Client: A glutamate on one helix of my target lies under both CDR1 and CDR3 of my nanobody. The target is a carrier domain-containing protein from a Gemmatimonadota bacterium.

Target sequence: MERSELLKLALETLADYDTMMPSGPPDTLDEATVLFGPEGVFDSIGLVSFIAELEEAVNDEARAEITIADERALSAEKSPFRSLGALVDHVADRLGDG

Starting nanobody: DVQLQESGGGSVQAGGSLTLSCTASGLFSRKYIMGWYRQAPGKERELIATIDYDGSTNYKDSVQGRFIITRDNTGDNTKSTVTLQMNRLKPEDTAVYYCNTYHKYIGSETWGQGTRVTVSS

Structure prediction before any mutation:
Amino acid sequence: MERSELLKLALETLADYDTMMPSGPPDTLDEATVLFGPEGVFDSIGLVSFIAELEEAVNDEARAEITIADERALSAEKSPFRSLGALVDHVADRLGDG
Amino acid sequence: DVQLQESGGGSVQAGGSLTLSCTASGLFSRKYIMGWYRQAPGKERELIATIDYDGSTNYKDSVQGRFIITRDNTGDNTKSTVTLQMNRLKPEDTAVYYCNTYHKYIGSETWGQGTRVTVSS
Repeated sequence: MERSELLKLALETLADYDTMMPSGPPDTLDEATVLFGPEGVFDSIGLVSFIAELEEAVNDEARAEITIADERALSAEKSPFRSLGALVDHVADRLGDG
Repeated sequence: DVQLQESGGGSVQAGGSLTLSCTASGLFSRKYIMGWYRQAPGKERELIATIDYDGSTNYKDSVQGRFIITRDNTGDNTKSTVTLQMNRLKPEDTAVYYCNTYHKYIGSETWGQGTRVTVSS
């Protein structure tokens, strides 16, 4: 999958989780959207739910079997969950490993 | 990417009815709003009806009560079919009708090729 296709899929998936955003969704969603932490749209439950759904959607579309939140992601110096763009870059990297 | 397949249209006498249909595929979100626009000769394209995923509708005043938009979503959200039932048609309804999808948060938009409707007096 091209990065632009991954970003579109991630944005569409994120948008469907607007009701799991404790402060409501921002007016616009884009790759700068902060997912978790002090400005983040999700608490831990929302983030886990979103990641699981995104993983399923990516694996289905790309016919892959990647894991987004594994030990490498959790031990990374910069969290791949700091923004949607960072997450998309992380997913693209996992797809390239195959 | 979203793909649209339009059908319906044609010619009808004033007072008659027509049904337009539009199937959108490649929808990976429940936040796509679907709708119909029309463009009469020499006029700007205008929005006439919208429907969101939960069935909430909005109509232009000039078609309110005569046109009915409905939406049938598939169970997996990847396809939606929107139908525009046009009743008590008038010559001023003559136009090319365009199906449209628009994502509420992302702003991405897709247009159909257009379907001609001609209403004879």

Consultant: That is the target's Glu12, with Ala15 and Asp16 further along the helix and Asp18 in a loop. Numbering is sequential along each chain, not by an antibody scheme. All structures and outcomes here are computed, and none has been measured. Each step is compared with the reference, the best design so far.

Client: The binder's Lys31 rests against target Ala15 and Asp16 and forms a salt bridge with Asp18. Will the target be bound less tightly after Lys31Gln?

Consultant: Yes, far less tightly in the prediction, with no reliable pose. Glutamine has no charge, and this design may depend on that salt bridge.

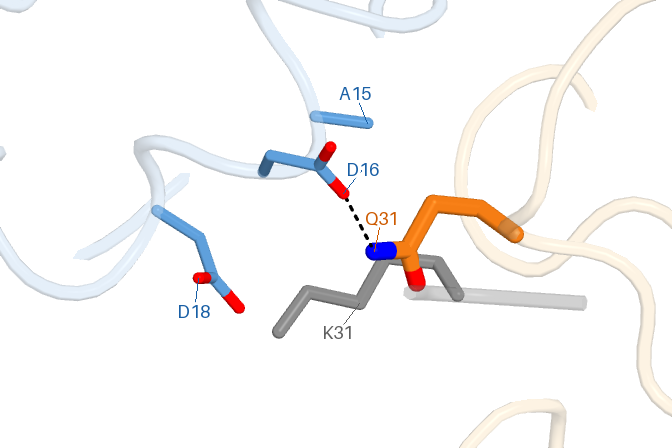
Lys31Gln by target Ala15, Asp16 and Asp18, with the old side chain gray, the new one orange and target residues blue. Dashes in these pictures mark polar contacts in a single prediction; only those that persist from model to model count as bonds in the text.

Client: Binder Ser29 touches target Glu12 and hydrogen-bonds to Asp16. Any benefit from Ser29Asp?

Consultant: None. It's a large predicted liability, and the placement becomes uncertain. A carboxylate between two acids would probably be repelled.

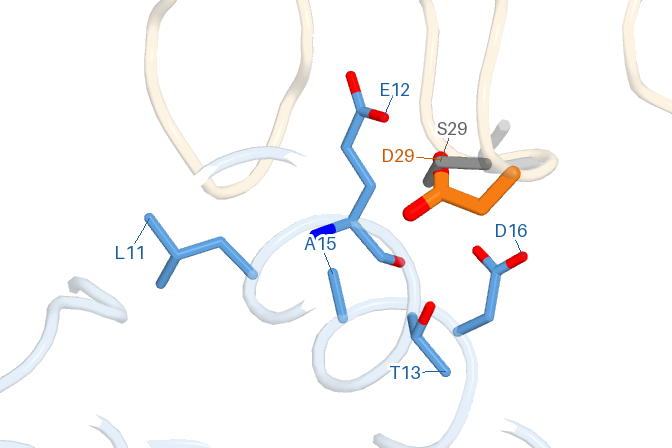
Ser29Asp overlaid on the earlier pose, near target Glu12 and Asp16.

Client: Binder Tyr105 lies against target Ala15, Asp18, Pro25 and Leu29, hydrogen-bonding to Asp18. Does Tyr105Glu bind more tightly or more loosely?

Consultant: Much more loosely, by prediction, with no dependable pose. It likely sacrifices the ring's nonpolar packing while bringing negative charge near Asp18.

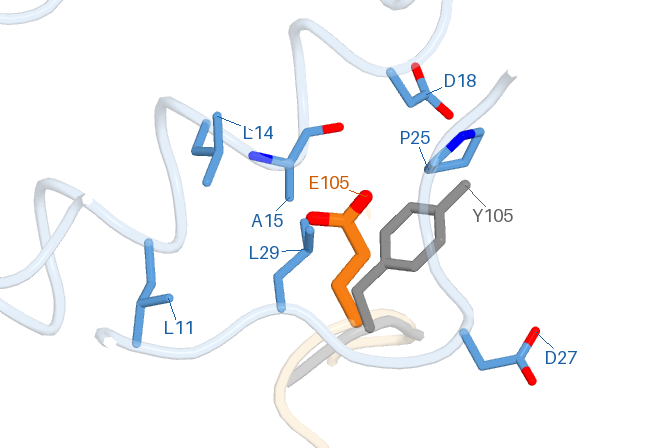
Tyr105Glu overlaid on the earlier pose, near target Ala15, Asp18, Pro25 and Leu29.

Client: Binder Ile106 packs against target Leu11 and Glu12, and Ser29 still meets Glu12 and Asp16. Does Ser29His/Ile106Tyr bind less well?

Consultant: Yes, it's expected to bind far less well, and no convincing complex emerges. Either ring might crowd the helix, but their effects can't be separated.

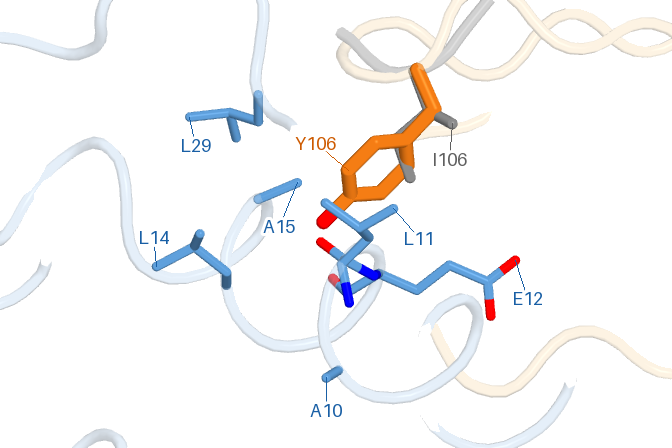
Ile106Tyr overlaid on the earlier pose, near target Leu11, Glu12 and Leu29.

Client: Back to binder Lys31 and its bridge to target Asp18. Is Lys31Leu bad news for binding?

Consultant: Yes, predicted binding suffers badly, and the pose is unresolved. Leucine offers Asp18 neither a charge nor a hydrogen bond, which may explain it.

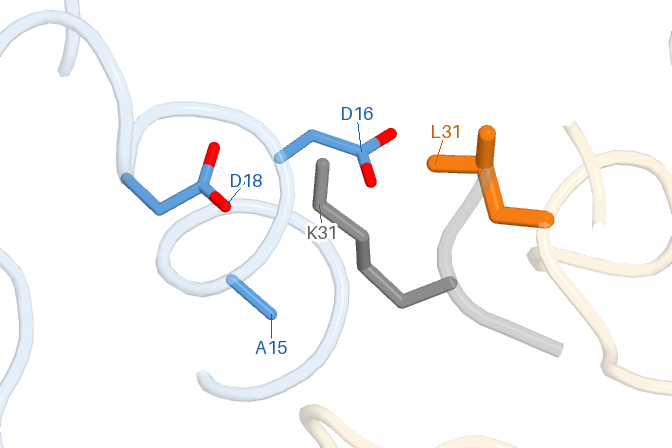
Lys31Leu overlaid on the earlier pose, near target Ala15, Asp16 and Asp18.

Client: Is Ile106Arg, replacing the binder side chain against target Leu11 and Glu12, a better binder?

Consultant: No, it's predicted to be far poorer, with no trustworthy pose. Despite the nearby acid, this spot seems to prefer compact, nonpolar packing on Leu11.

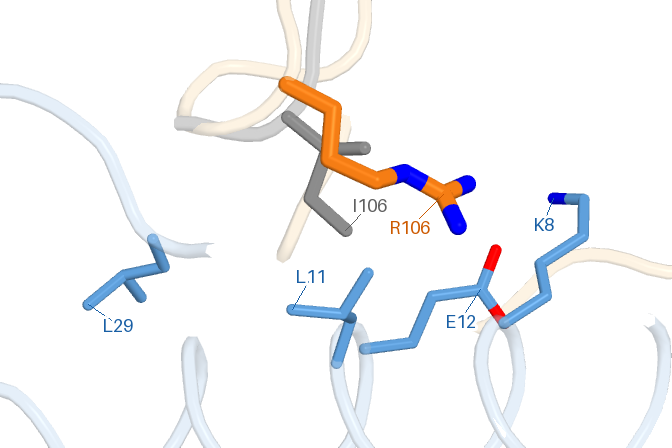
Ile106Arg overlaid on the earlier pose, near target Lys8, Leu11 and Glu12.

Client: Binder Phe28 sits on target Leu9 and Glu12, while Asp54 in CDR2 has no lasting contact. Will the target be bound less tightly after Phe28Arg/Asp54Tyr?

Consultant: No, far more tightly in the prediction, so this becomes the reference. Arg28 keeps the packing and adds salt bridges to target Glu12 and Glu61, while Tyr54 makes no steady contact. The binder's Asp1 also pairs with target Lys8. Charge matching is plausible, though this step alone can't divide the credit.

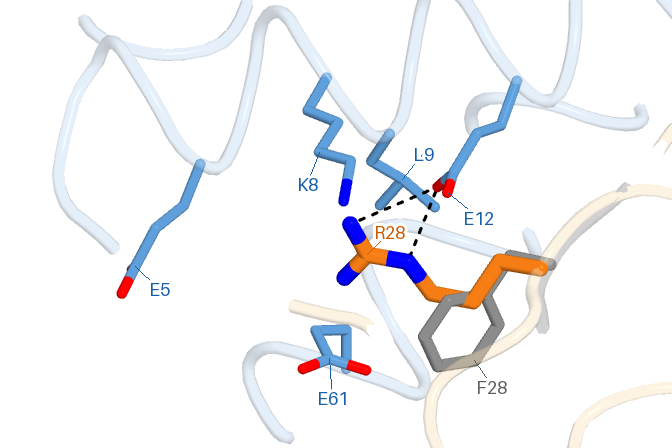
Phe28Arg near target Leu9, Glu12 and Glu61.

Client: Any benefit from Arg28Phe, replacing the binder's bridge to target Glu12 and Glu61 while keeping Tyr54?

Consultant: None. It's a large predicted liability. Phenylalanine touches Leu9, Glu12 and Glu61 but can't form salt bridges, and binder Asp1 loses target Lys8. This isolates Arg28 as important, probably through its charge.

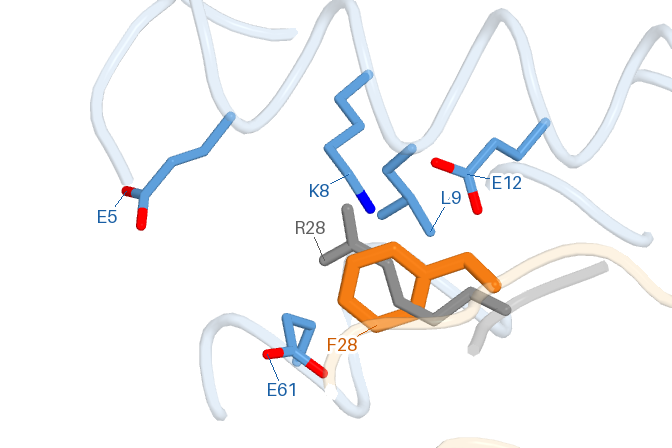
Arg28Phe near target Leu9, Glu12 and Glu61.

Client: In this reference, binder Lys31 touches target Ala15 and bridges to Asp18. Does Lys31Gln now bind more tightly or more loosely?

Consultant: More tightly, by prediction, and it becomes the reference. Gln31 stays against Ala15 and hydrogen-bonds to its backbone and to Asp18. The same replacement hurt the starting design, so perhaps Arg28 now anchors the loop well enough that a neutral amide can serve here.

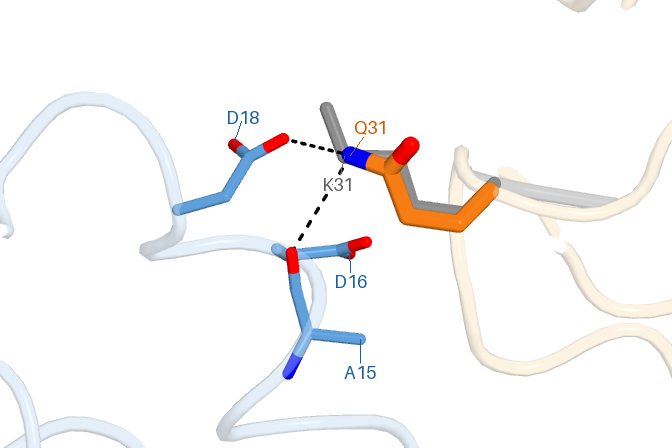
Lys31Gln near target Ala15, Asp16 and Asp18.

Client: With Gln31 present, binder Arg28 still touches target Leu9 and bridges to Glu12 and Glu61. Does Arg28Phe bind less well?

Consultant: Yes, far less well in the model, this time without a credible pose. That fits the idea that Gln31 relies on the arginine anchor.

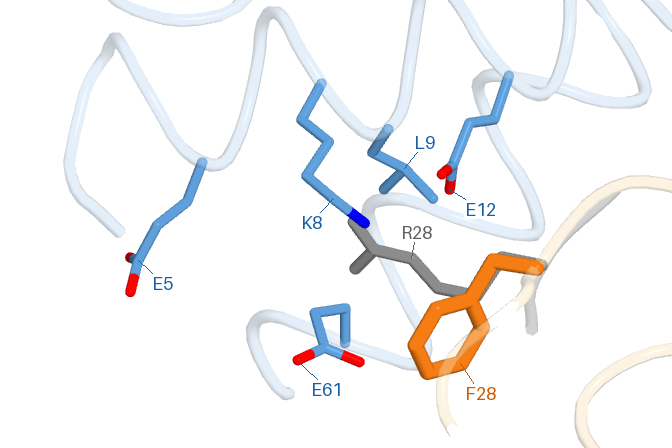
Arg28Phe near target Glu5, Leu9, Glu12 and Glu61.

Client: Binder Ser56 in CDR2 has no consistent target contact. Is Ser56Asn bad news?

Consultant: No, it's neutral news: predicted binding is about the same. Asparagine makes no steady contact either, which likely explains it. The reference keeps serine.

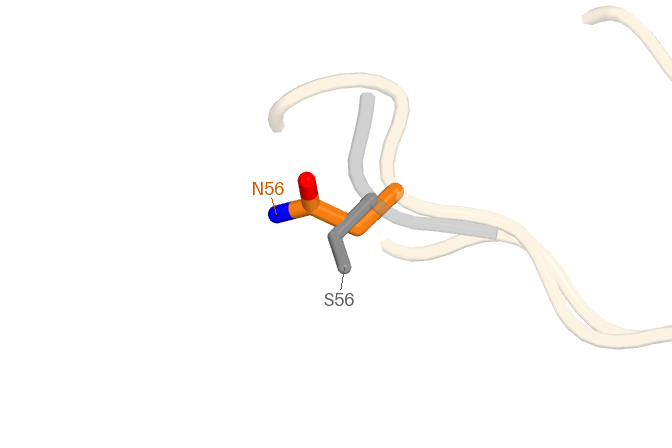
Ser56Asn, with no target residue close enough to draw.

Client: Binder Tyr32 leans on target Glu12 and hydrogen-bonds to it. Is Tyr32Arg a better binder?

Consultant: No, it's predicted to be much poorer. Arg32 finds no stable partner, and binder Arg28 loses its Glu12 bridge and Leu9 packing. The tyrosine may hold this arrangement together in a way that extra charge can't.

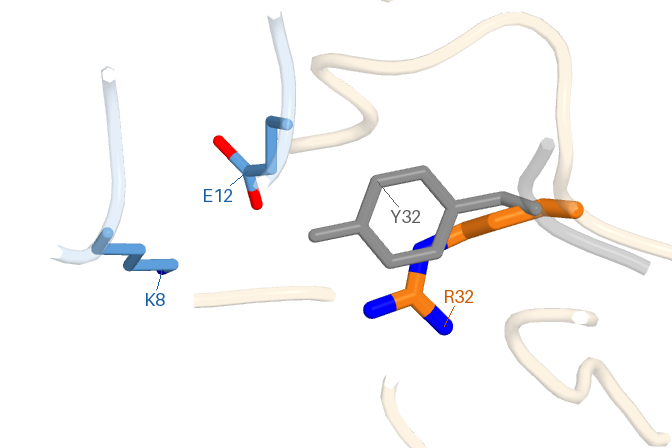
Tyr32Arg near target Lys8 and Glu12.

Client: Binder Arg28 bridges to target Glu12 and Glu61. Tyr105 covers its patch around Pro25, hydrogen-bonding to Asp18 and, backbone to backbone, to Leu29. Will the target be bound less tightly after Arg28Lys/Tyr105Thr?

Consultant: Yes, far less tightly by prediction, with no settled pose. Lysine may span the acids less well, and threonine may be too short for the patch. Either could be responsible.

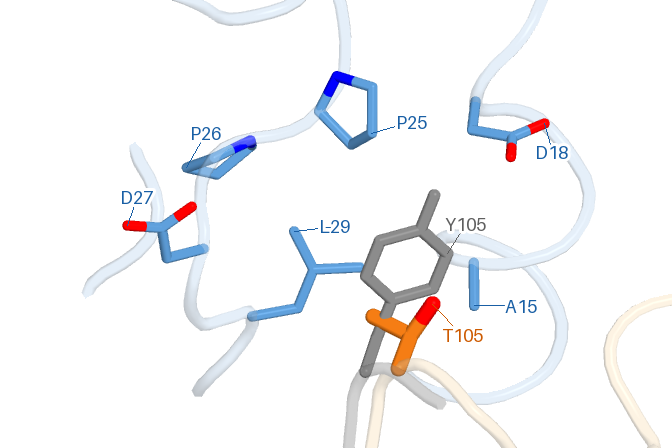
Tyr105Thr near target Ala15, Asp18, Pro25 and Leu29.

Client: Binder His103 only grazes target Ala15. Any benefit from His103Leu?

Consultant: Yes, a predicted benefit, and this becomes the reference. Leu103 merely brushes target Glu12, so its own contacts don't explain the gain. Binder Ser29 picks up a hydrogen bond to the Glu12 backbone, while Arg30 and Ile106 lose some packing, suggesting that the loops settle differently.

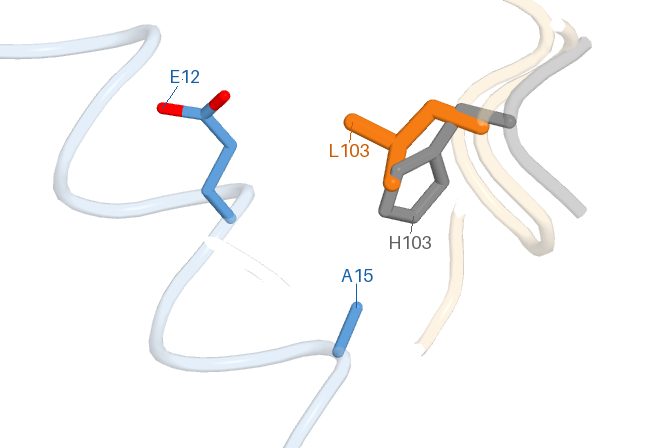
His103Leu near target Glu12 and Ala15.

Client: Binder Tyr105 still contacts target Ala15, Asp18, Pro25 and Leu29. Does Tyr105Met bind more tightly or more loosely?

Consultant: More loosely, in the prediction. Methionine keeps the nonpolar packing and the backbone bond to Leu29 but loses Asp18, and binder Arg30 loses a salt bridge to target Asp16. Tyrosine probably suits this mixed patch because it offers both a ring and a hydroxyl.

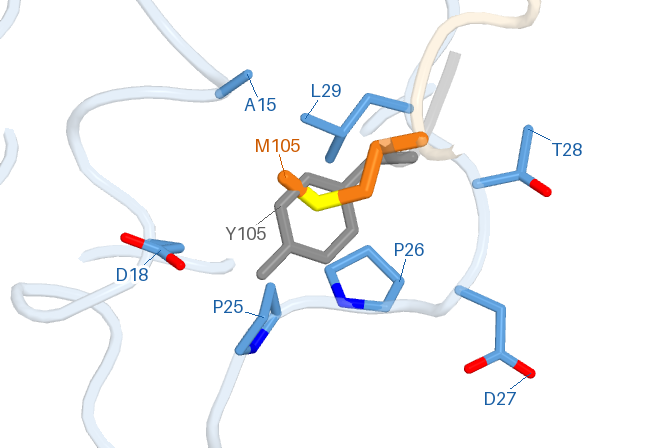
Tyr105Met near target Ala15, Asp18, Pro25 and Leu29.

Client: Binder Ser29 now hydrogen-bonds to target Asp16 and the Glu12 backbone. Does Ser29Tyr bind less well?

Consultant: Yes, it's expected to bind far less well. Tyrosine touches target Leu9, Glu12, Thr13 and Asp16 and hydrogen-bonds to Thr13. But serine's bonds are gone, binder Arg28 loses Glu12, and Tyr32 stops packing on it. The bulk seems to displace more valuable contacts.

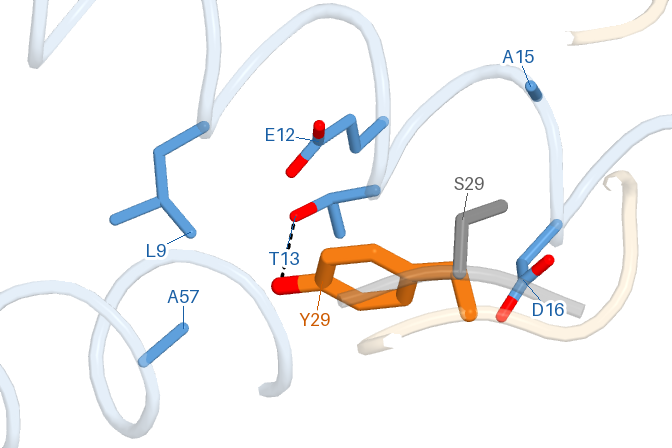
Ser29Tyr near target Leu9, Glu12, Thr13 and Asp16.

Client: Binder Gln31 touches target Ala15 and hydrogen-bonds to Asp18. Is Gln31Arg bad news?

Consultant: Yes, predicted binding suffers, even though arginine packs against both and forms a salt bridge with Asp18. The contacts don't explain the loss, but it agrees with glutamine outperforming lysine once Arg28 is present.

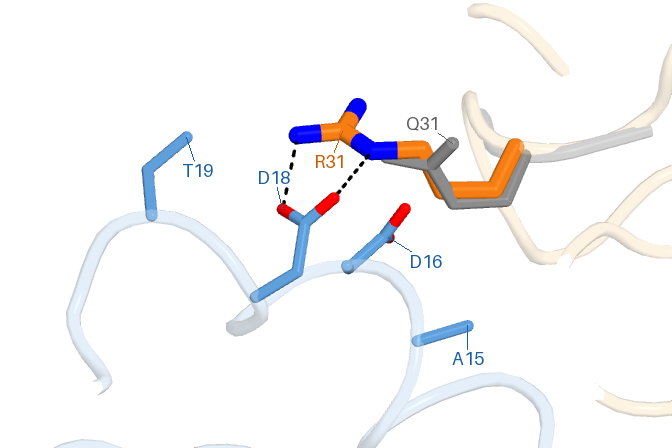
Gln31Arg near target Ala15, Asp16 and Asp18.

Client: Is Tyr32Leu, replacing the binder's ring and hydroxyl at target Glu12, a better binder?

Consultant: No, it's predicted to be far poorer. Leucine has no steady contact. Binder Arg28 trades its Glu12 salt bridge for a backbone hydrogen bond, and Asp1 loses target Lys8. As with Tyr32Arg, removing tyrosine seems to unsettle the anchor.

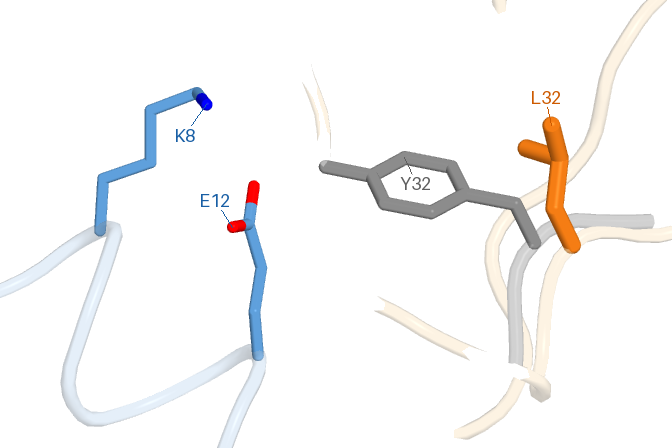
Tyr32Leu near target Lys8 and Glu12.

Client: Which design comes out best overall?

Consultant: The one carrying Phe28Arg/Lys31Gln/Asp54Tyr/His103Leu. It has a confidently modelled interface and is predicted to bind far better than the starting nanobody.

Final sequence: DVQLQESGGGSVQAGGSLTLSCTASGLRSRQYIMGWYRQAPGKERELIATIDYYGSTNYKDSVQGRFIITRDNTGDNTKSTVTLQMNRLKPEDTAVYYCNTYLKYIGSETWGQGTRVTVSS

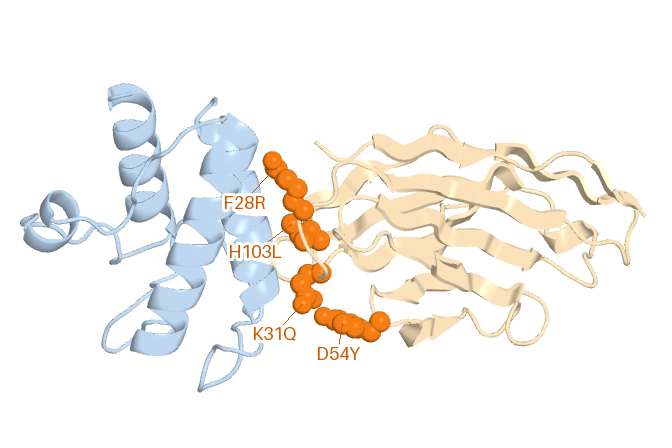
The final complex, with the target pale blue, the binder pale orange and side chains that differ from the start as orange spheres.

Client: So what does this target want from a binder?

Consultant: The predictions favor a binder built around target Glu12. Arginine at binder position 28 bridges it and Glu61, tyrosine at 32 hydrogen-bonds to it, and a small, uncharged serine at 29 links its backbone to Asp16. Binder Arg30 and Asp1 add salt bridges to target Asp16 and Lys8. With Arg28 in place, glutamine is preferred at 31, facing target Asp18.

In CDR3, they favor tyrosine at 105 for the patch of target Ala15, Asp18, Pro25 and Leu29, isoleucine at 106 against target Leu11 and Leu29, and leucine over histidine at 103. CDR2 appears peripheral, and Tyr54 has no demonstrated benefit of its own.

They disfavor acids at binder positions 29 and 105, bulk at 29, and giving up either tyrosine at 32 or 105. Nor is positive charge welcome everywhere on this acidic site: arginine helps predicted binding at 28 but weakens it at 31, 32 and 106.